Biochemist: The surface our nanobody covers on TsaE, a tRNA threonylcarbamoyladenosine biosynthesis protein from Flavobacteriales, is mostly helical and mixes lysines with hydrophobic and acidic side chains.

The target is: MYSYKAHTVDDLIKPAKKIVSLINDHSIFTFKGDMGSGKTTLIGVVCKLLETEPASSPTYAIINSYKSTKIGDVFHFDCYRLNNQNEAIESGLDEIIYSGSPCFIEWADKIQNLLPNKFVEVKIEPHNTYRTITITL

The starting nanobody is: QVQLQESGGGLVQAGGSLRLSCAASGTTVSKYLMGWYRQAPGKQREWVAGILSSGSTMYADFVKGRFTISRDNAKNTVFLQMNSLKPEDTAVYYCNRDDLFKDPDYDPWGKGTQVTVSS

Backbone model:
């Protein structure tokens, strides 16, 4: 369990570096927090450290595909608008989740039954003047 | 053995400029994320700027427009050009090589270089 305090977006570089350091041992990273808590922003810093570029046009509405010069395919899932888990399976999320490629998943509660037993949970909790980022293996 | 040596700090008046250097041995600066960090007395070390292996740069919001990170691959050196310095920029400045796929907690910090900005 690792914990970080962030007052500004600039403070996200340290937890982002920790997430990147875990990619060799874990492929699934869930990002938990309320709307506007900084989940997408933190994923963006991670993707920048991995030097990602958008892949050619994705075929799935909730899946953003990227190519990293350092590790190959990287996926960002935004499950906010999923109605049910069948919709996720029809979109091919289960195939990508078990592909071994890194997956950064927002709103993972929507697909909880598709997640493997082993994944990294990244939790972002707001406070008055800062956020706490907690990484649980 | 990787060694990073920071230099170029000093005392400067507000509004002035300094150029920090980070000379590396035992590693190739162009293969890694190279970064500048700073720590003021009683504060946590904070990230300032970074340069990725591709040459792409990143900056903390508090220094955007005033500081420029660069590198000279032939000299195996990373630089931080600091312009329009403010008293709140007073800190010890550290460079760091980051092997992104290894635990950052194992990388040692060097001595750094002191920057003092007087009003």
């Amino acid at each position: 369990m690792y914990s970080y305090k962030a007052h500004t977006v600039d403070d996200l570089i340290k937890p982002a570096k920790k997430i990147v350091s875990l990619i060799n041992d874990h492929s699934i990273f869930t990002f938990k927090g309320d709307m506007g808590s900084g989940k997408t922003t933190l994923i963006g810093v991670v993707c920048k450290l991995l030097e990602t570029e958008p892949a050619s046009s994705p075929t799935y509405a909730i899946i953003n595909s990227y190519k990293s010069t350092k590790i190959g395919d990287v996926f960002h899932f935004d499950c906010y608008r999923l109605n049910n888990q069948n919709e996720a399976i029809e979109s091919g999320l289960d195939e990508i989740i078990y592909s071994g490629s890194p997956c950064f998943i927002e709103w993972a509660d929507k697909i909880q039954n598709l997640l493997p037993n082993k994944f990294v949970e990244v939790k972002i909790e707001p406070h008055n003047t800062y956020r706490t980022i907690t990484i649980t293996l | 053995q990787v060694q990073l040596q920071e230099s170029g700090g000093g005392l400067v008046q507000a509004g002035g400029s300094l150029r920090l250097s980070c000379a590396a041995s035992g590693t190739t600066v162009s293969k890694y994320l190279m970064g500048w960090y700073r720590q003021a007395p009683g504060k946590q070390r904070e990230w300032v700027a970074g340069i990725l292996s591709s040459g792409s740069t990143m900056y903390a919001d508090f220094v955007k427009g005033r500081f420029t990170i660069s590198r000279d691959n032939a000299k195996n050196t990373v630089f931080l050009q600091m312009n329009s310095l403010k008293p709140e920029d007073t800190a010890v400045y550290y460079c760091n090589r980051d092997d992104l796929f290894k635990d950052p907690d194992y990388d040692p910090w060097g001595k750094g270089t002191q920057v003092t900005v007087s009003s």

Numbering each chain sequentially, without an antibody scheme, what sits where?

Structural biologist: The binder's CDR2 lies by target Lys48, Glu51 and Lys70. CDR3 reaches from target Lys17 to a hydrophobic patch around Val20 and Leu50, and the framework meets target Asp10, Ile13 and Lys17. All these structures and changes in binding are predictions, not measurements.

Biochemist: What does L52K do?

Structural biologist: Leu52, in CDR2, rests against target Glu51. Predicted binding is greatly reduced, and the mutant has no reliable placement. Lysine could in principle pair with glutamate, but it may cost nonpolar packing and brings positive charge toward a lysine-rich surface.

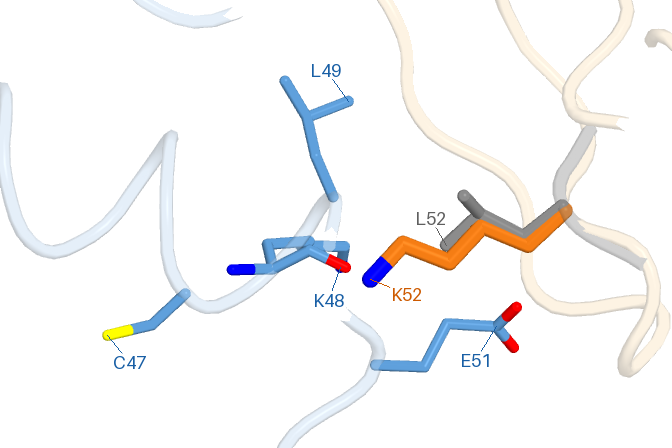
L52K overlaid on the baseline pose, with the old side chain gray, the new one orange, and target residues including Lys48, Leu49 and Glu51 blue. Throughout, dashed lines are the polar contacts of just the one model drawn; some don't hold up in repeat predictions, and the text doesn't count them.

Biochemist: And L100F, in CDR3?

Structural biologist: Leu100 touches target Leu49 and Lys70, and its backbone hydrogen-bonds to that of target Ser21. The mutation is predicted to destabilize the complex severely. No dependable arrangement emerges, perhaps because the ring is too bulky for the space leucine fills.

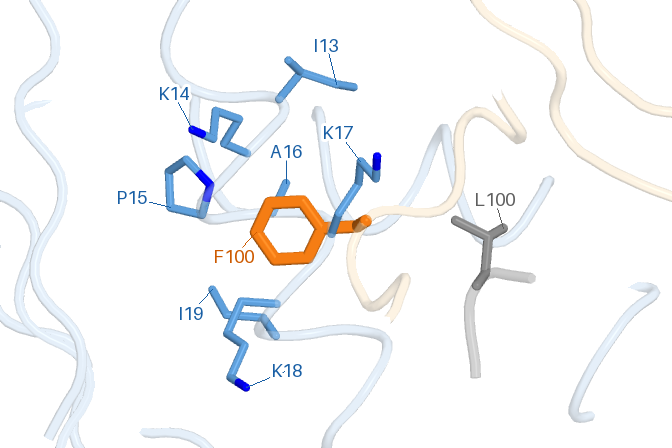
L100F overlaid on the baseline pose, with target Ile13 through Ile19.

Biochemist: What about S56E/L100W?

Structural biologist: Ser56 in CDR2 only grazes target Lys48, while Leu100 has the contacts just described. Predicted binding is sharply reduced, leaving the new contacts uncertain. Excess bulk at position 100 would fit, though the glutamate may contribute.

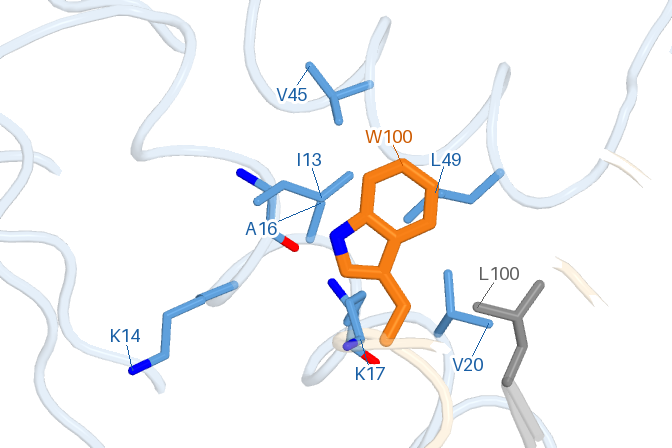
L100W overlaid on the baseline pose, with target residues including Lys17, Val20 and Leu49.

Biochemist: How does S54H fare?

Structural biologist: Ser54 in CDR2 hydrogen-bonds to target Glu51 through both backbone and side chain. Predicted binding is much reduced, with no clear docking position. A small hydroxyl probably meets that carboxylate in a way an imidazole ring cannot.

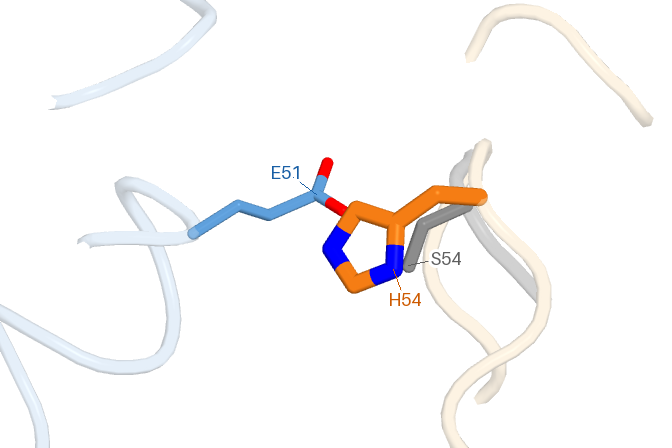
S54H overlaid on the baseline pose, with target Glu51.

Biochemist: And M58L/F101W?

Structural biologist: Met58 in CDR2 leans on target Lys48, and Phe101 in CDR3 nestles among target Val20, Leu50, Lys70 and Ile71. The pair is predicted to destabilize the complex greatly. Its geometry is uncertain; tryptophan may overfill the patch, or leucine may lack methionine's reach.

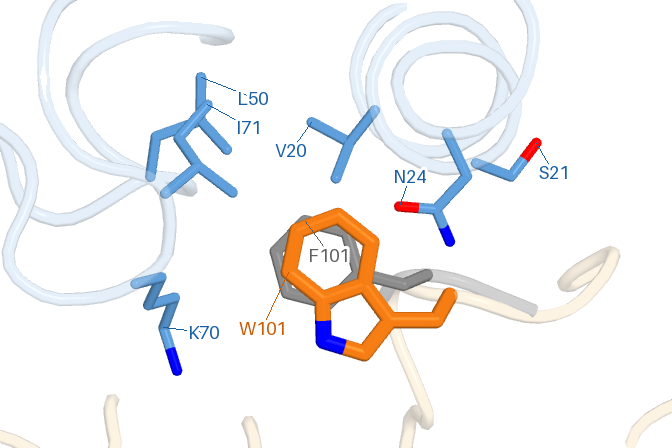
F101W with target residues including Val20, Leu50, Lys70 and Ile71.

Biochemist: What happens with S53P?

Structural biologist: Ser53 in CDR2 hydrogen-bonds to target Glu51 and Lys70. Predicted binding is improved, and this mutant becomes the baseline. Proline gives up those bonds and lies against Lys70, which loses its contact with binder Leu100. Its ring may stiffen the loop enough to repay the losses.

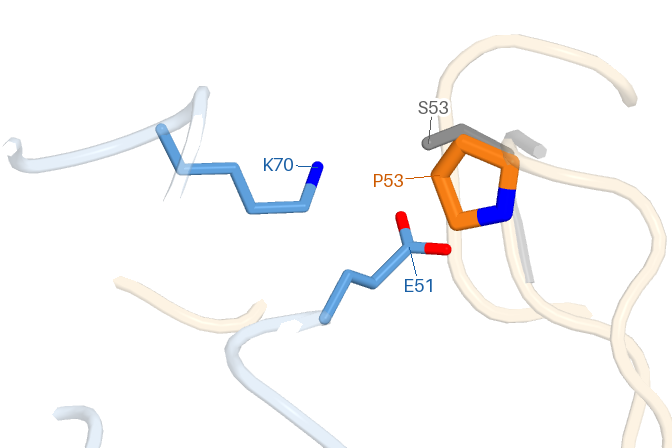
S53P with target Glu51 and Lys70.

Biochemist: On that baseline, what does L100Y/P104L do?

Structural biologist: Leu100 now rests on target Leu49, and Pro104, also in CDR3, on target Lys17 and Lys18. Predicted binding is heavily reduced, and the modelled placement is unreliable. This is another aromatic at position 100, but losing proline could also loosen the loop.

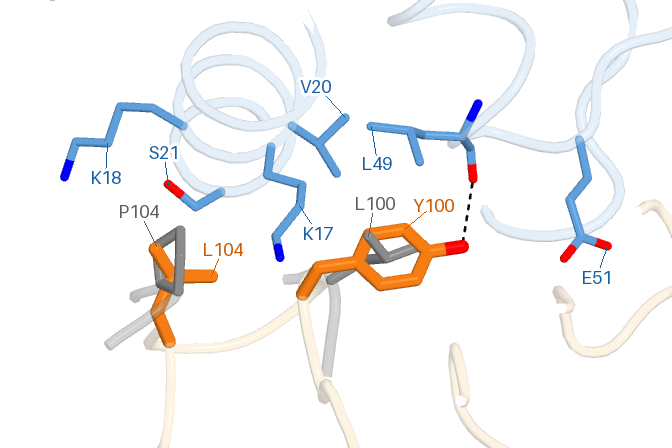
L100Y/P104L with target residues including Lys17, Lys18, Val20 and Leu49.

Biochemist: How about S54R/F101Y/P104Y?

Structural biologist: Ser54 bonds to target Glu51, Phe101 fills the hydrophobic patch, and Pro104 meets target Lys17 and Lys18. Together the mutations are predicted to destabilize the complex strongly. No trustworthy contacts emerge. All three side chains grow, so crowding is plausible, but none can be singled out.

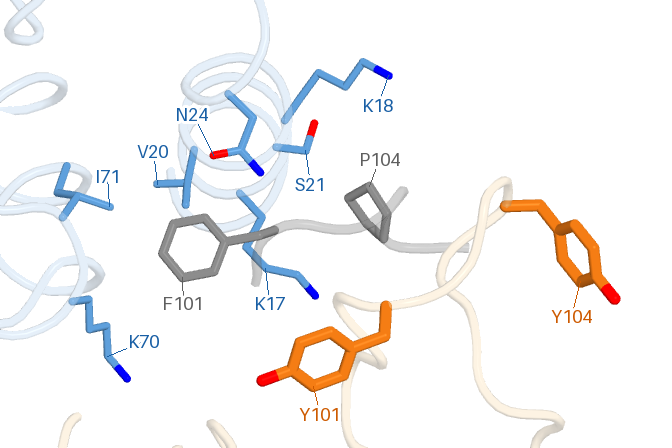
F101Y/P104Y overlaid on the baseline pose, with target residues including Lys17, Lys18, Val20 and Ile71.

Biochemist: And S54N/F101L/P104E?

Structural biologist: The same contacts are at stake, and predicted binding is again greatly reduced, with no settled binding mode. Leucine may cover less of the patch, while the other mutations may disturb the serine's hydrogen bond and the shape of CDR3.

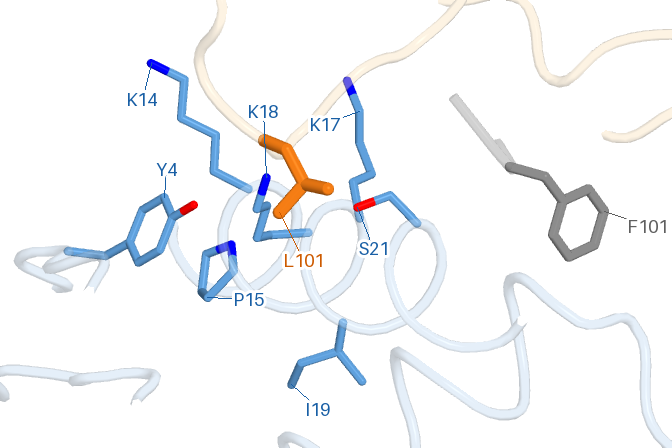
F101L overlaid on the baseline pose, with target residues including Lys17, Lys18 and Ser21.

Biochemist: What does L52K/S54F give?

Structural biologist: In this baseline Leu52 touches target Leu49 and Glu51, and Ser54 bonds to Glu51. Predicted binding is steeply reduced, and the binder cannot be placed with confidence. L52K is unfavorable alone, and phenylalanine has no hydroxyl to offer, so both probably contribute.

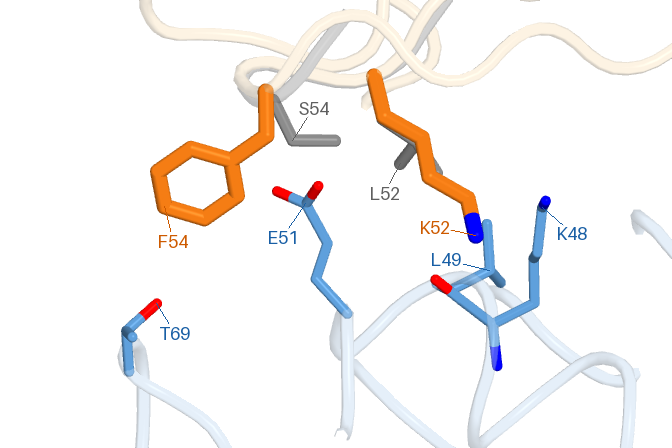
L52K/S54F overlaid on the baseline pose, with target Lys48, Leu49, Glu51 and Thr69.

Biochemist: What about F101Y/Y106D?

Structural biologist: Phe101 contacts target Val20, Leu50, Lys70 and Ile71, whereas Tyr106 in CDR3 has no consistent partner. The pair is predicted to stabilize the complex, and both are carried forward. Tyr101 keeps the hydrophobic contacts but not Lys70, and Asp106 makes no lasting contact. The contacts don't explain the gain, although extra negative charge might suit the target's lysines.

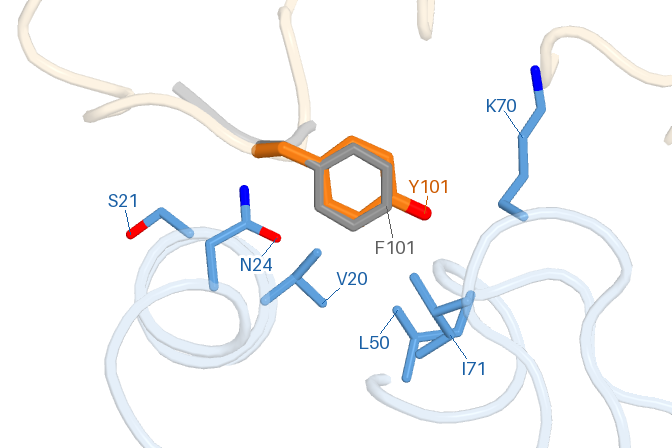
F101Y with target residues including Val20, Leu50, Lys70 and Ile71.

Biochemist: And D98S?

Structural biologist: Asp98 in CDR3 lies against target Lys17 and forms a salt bridge with it. Predicted binding is greatly improved, so Ser98 joins the baseline. Serine hydrogen-bonds to Lys17, and binder Asn96 now does too. The smaller, neutral residue probably lets the lysine settle among several partners while avoiding the cost of stripping water from a carboxylate.

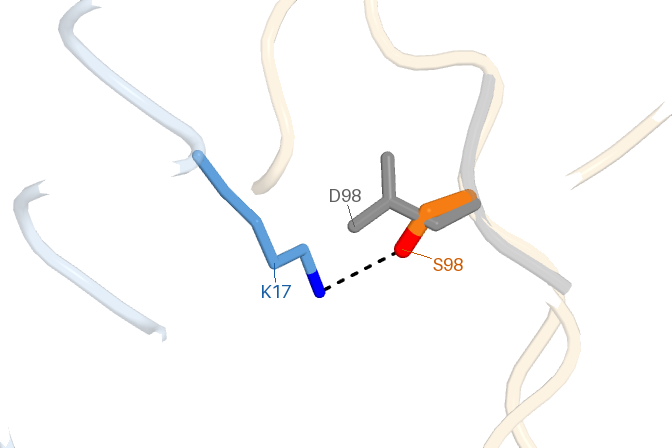
D98S with target Lys17.

Biochemist: How does L100V/Y101F/P104D fare?

Structural biologist: Leu100 touches target Leu49 and shares a backbone hydrogen bond with target Ser21. Tyr101 covers the hydrophobic patch, and Pro104 meets target Lys17 and Lys18. Predicted binding is drastically reduced, without a credible bound arrangement. Phenylalanine occupies position 101 in earlier baselines, so the shorter valine or the lost proline seems the likelier cause.

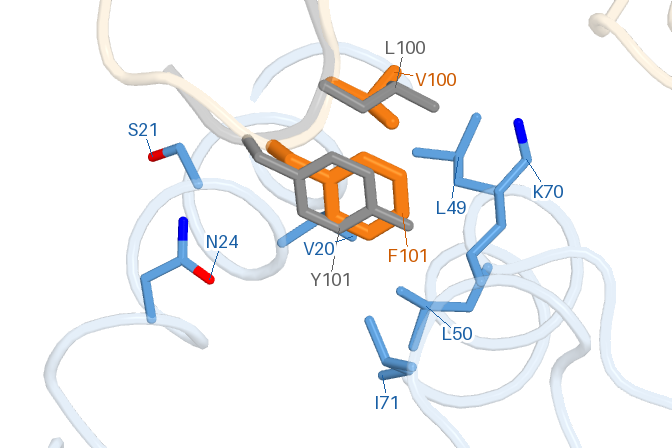
L100V/Y101F with target residues including Val20, Ser21, Leu49 and Leu50.

Biochemist: What happens with K31S/P53D/Y101F?

Structural biologist: Lys31 in CDR1 has no persistent target contact, Pro53 now just brushes target Glu51 and Lys70, and Tyr101 sits on target Val20, Leu50 and Ile71. The combination is predicted to stabilize the complex and becomes the baseline.

Asp53 forms a salt bridge with Lys70, despite lying near the like-charged Glu51. Phe101 regains Lys70, and binder Leu100 picks up Val20 and Lys70. Meanwhile binder Leu52 loses target Leu49, and binder Ser56 loses a hydrogen bond to target Lys48. The salt bridge, the added packing and the removal of a positive charge could each help, but their effects can't be separated.

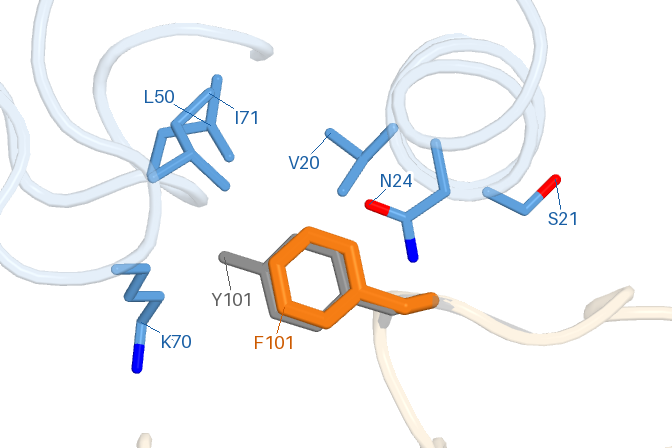
Y101F with target residues including Val20, Leu50, Lys70 and Ile71.

Biochemist: And D53S/S54L/S98D?

Structural biologist: Asp53 pairs with target Lys70, while Ser54 and Ser98 hydrogen-bond to target Glu51 and Lys17, respectively. Predicted binding is greatly reduced, so the baseline stands.

Ser53 bonds to Glu51 and Lys70, Leu54 rests on Glu51 and bonds to it only through the backbone, and Asp98 restores its salt bridge. Binder Asn96 loses its bond to Lys17, and binder Ala60 and Leu100 lose contact with target Asp10 and Val20, respectively. Undoing D98S likely explains part of the drop, and losing the hydroxyl at position 54 may add to it.

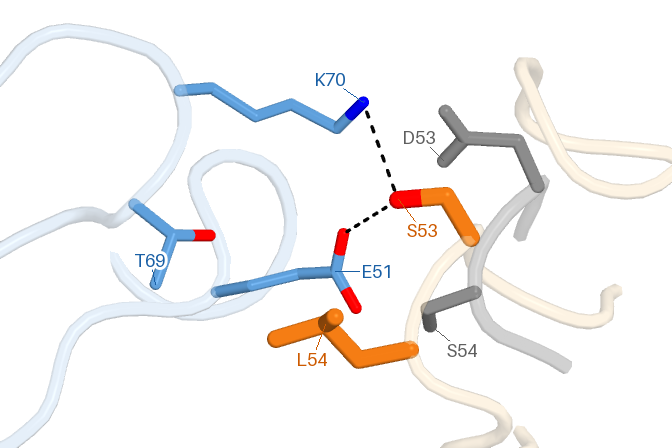
D53S/S54L with target Glu51, Thr69 and Lys70.

Biochemist: Which design comes out best overall?

Structural biologist: The one carrying K31S/S53D/D98S/Y106D. Its predicted binding is greatly improved over the start, and its interface is modelled with confidence.

Its sequence is: QVQLQESGGGLVQAGGSLRLSCAASGTTVSSYLMGWYRQAPGKQREWVAGILDSGSTMYADFVKGRFTISRDNAKNTVFLQMNSLKPEDTAVYYCNRSDLFKDPDDDPWGKGTQVTVSS

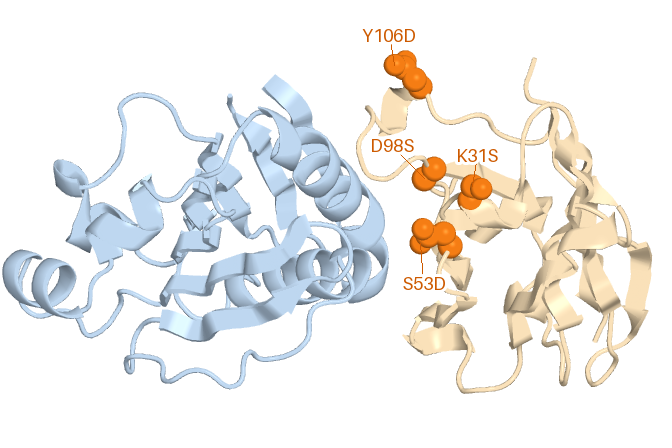
The whole final complex, with the target pale blue, the binder pale orange and the side chains that differ from the start as orange spheres.

Biochemist: So what does this target want from a binder?

Structural biologist: The predictions favor a small, neutral hydrogen-bonding residue at binder position 98, where serine joins Tyr37, Asn96 and Asp107 around target Lys17. Acidic residues appear to suit other spots, with binder Asp103 facing target Lys18 and Asp53 facing target Lys70, although proline is the only substitution at 53 shown to help alone. Ser31 and Asp106 make the binder more negative, but their individual value is unknown.

For the hydrophobic patch, the predictions favor leucine at binder position 100 and phenylalanine or tyrosine at 101. Beside target Glu51, they favor keeping binder Leu52 and Ser54. They argue against lysine at 52, larger residues at 54, aspartate at 98 and aromatics at 100. Replacing Pro104, or using valine at 100 or tryptophan or leucine at 101, also looks risky, though that evidence comes only from combined mutations.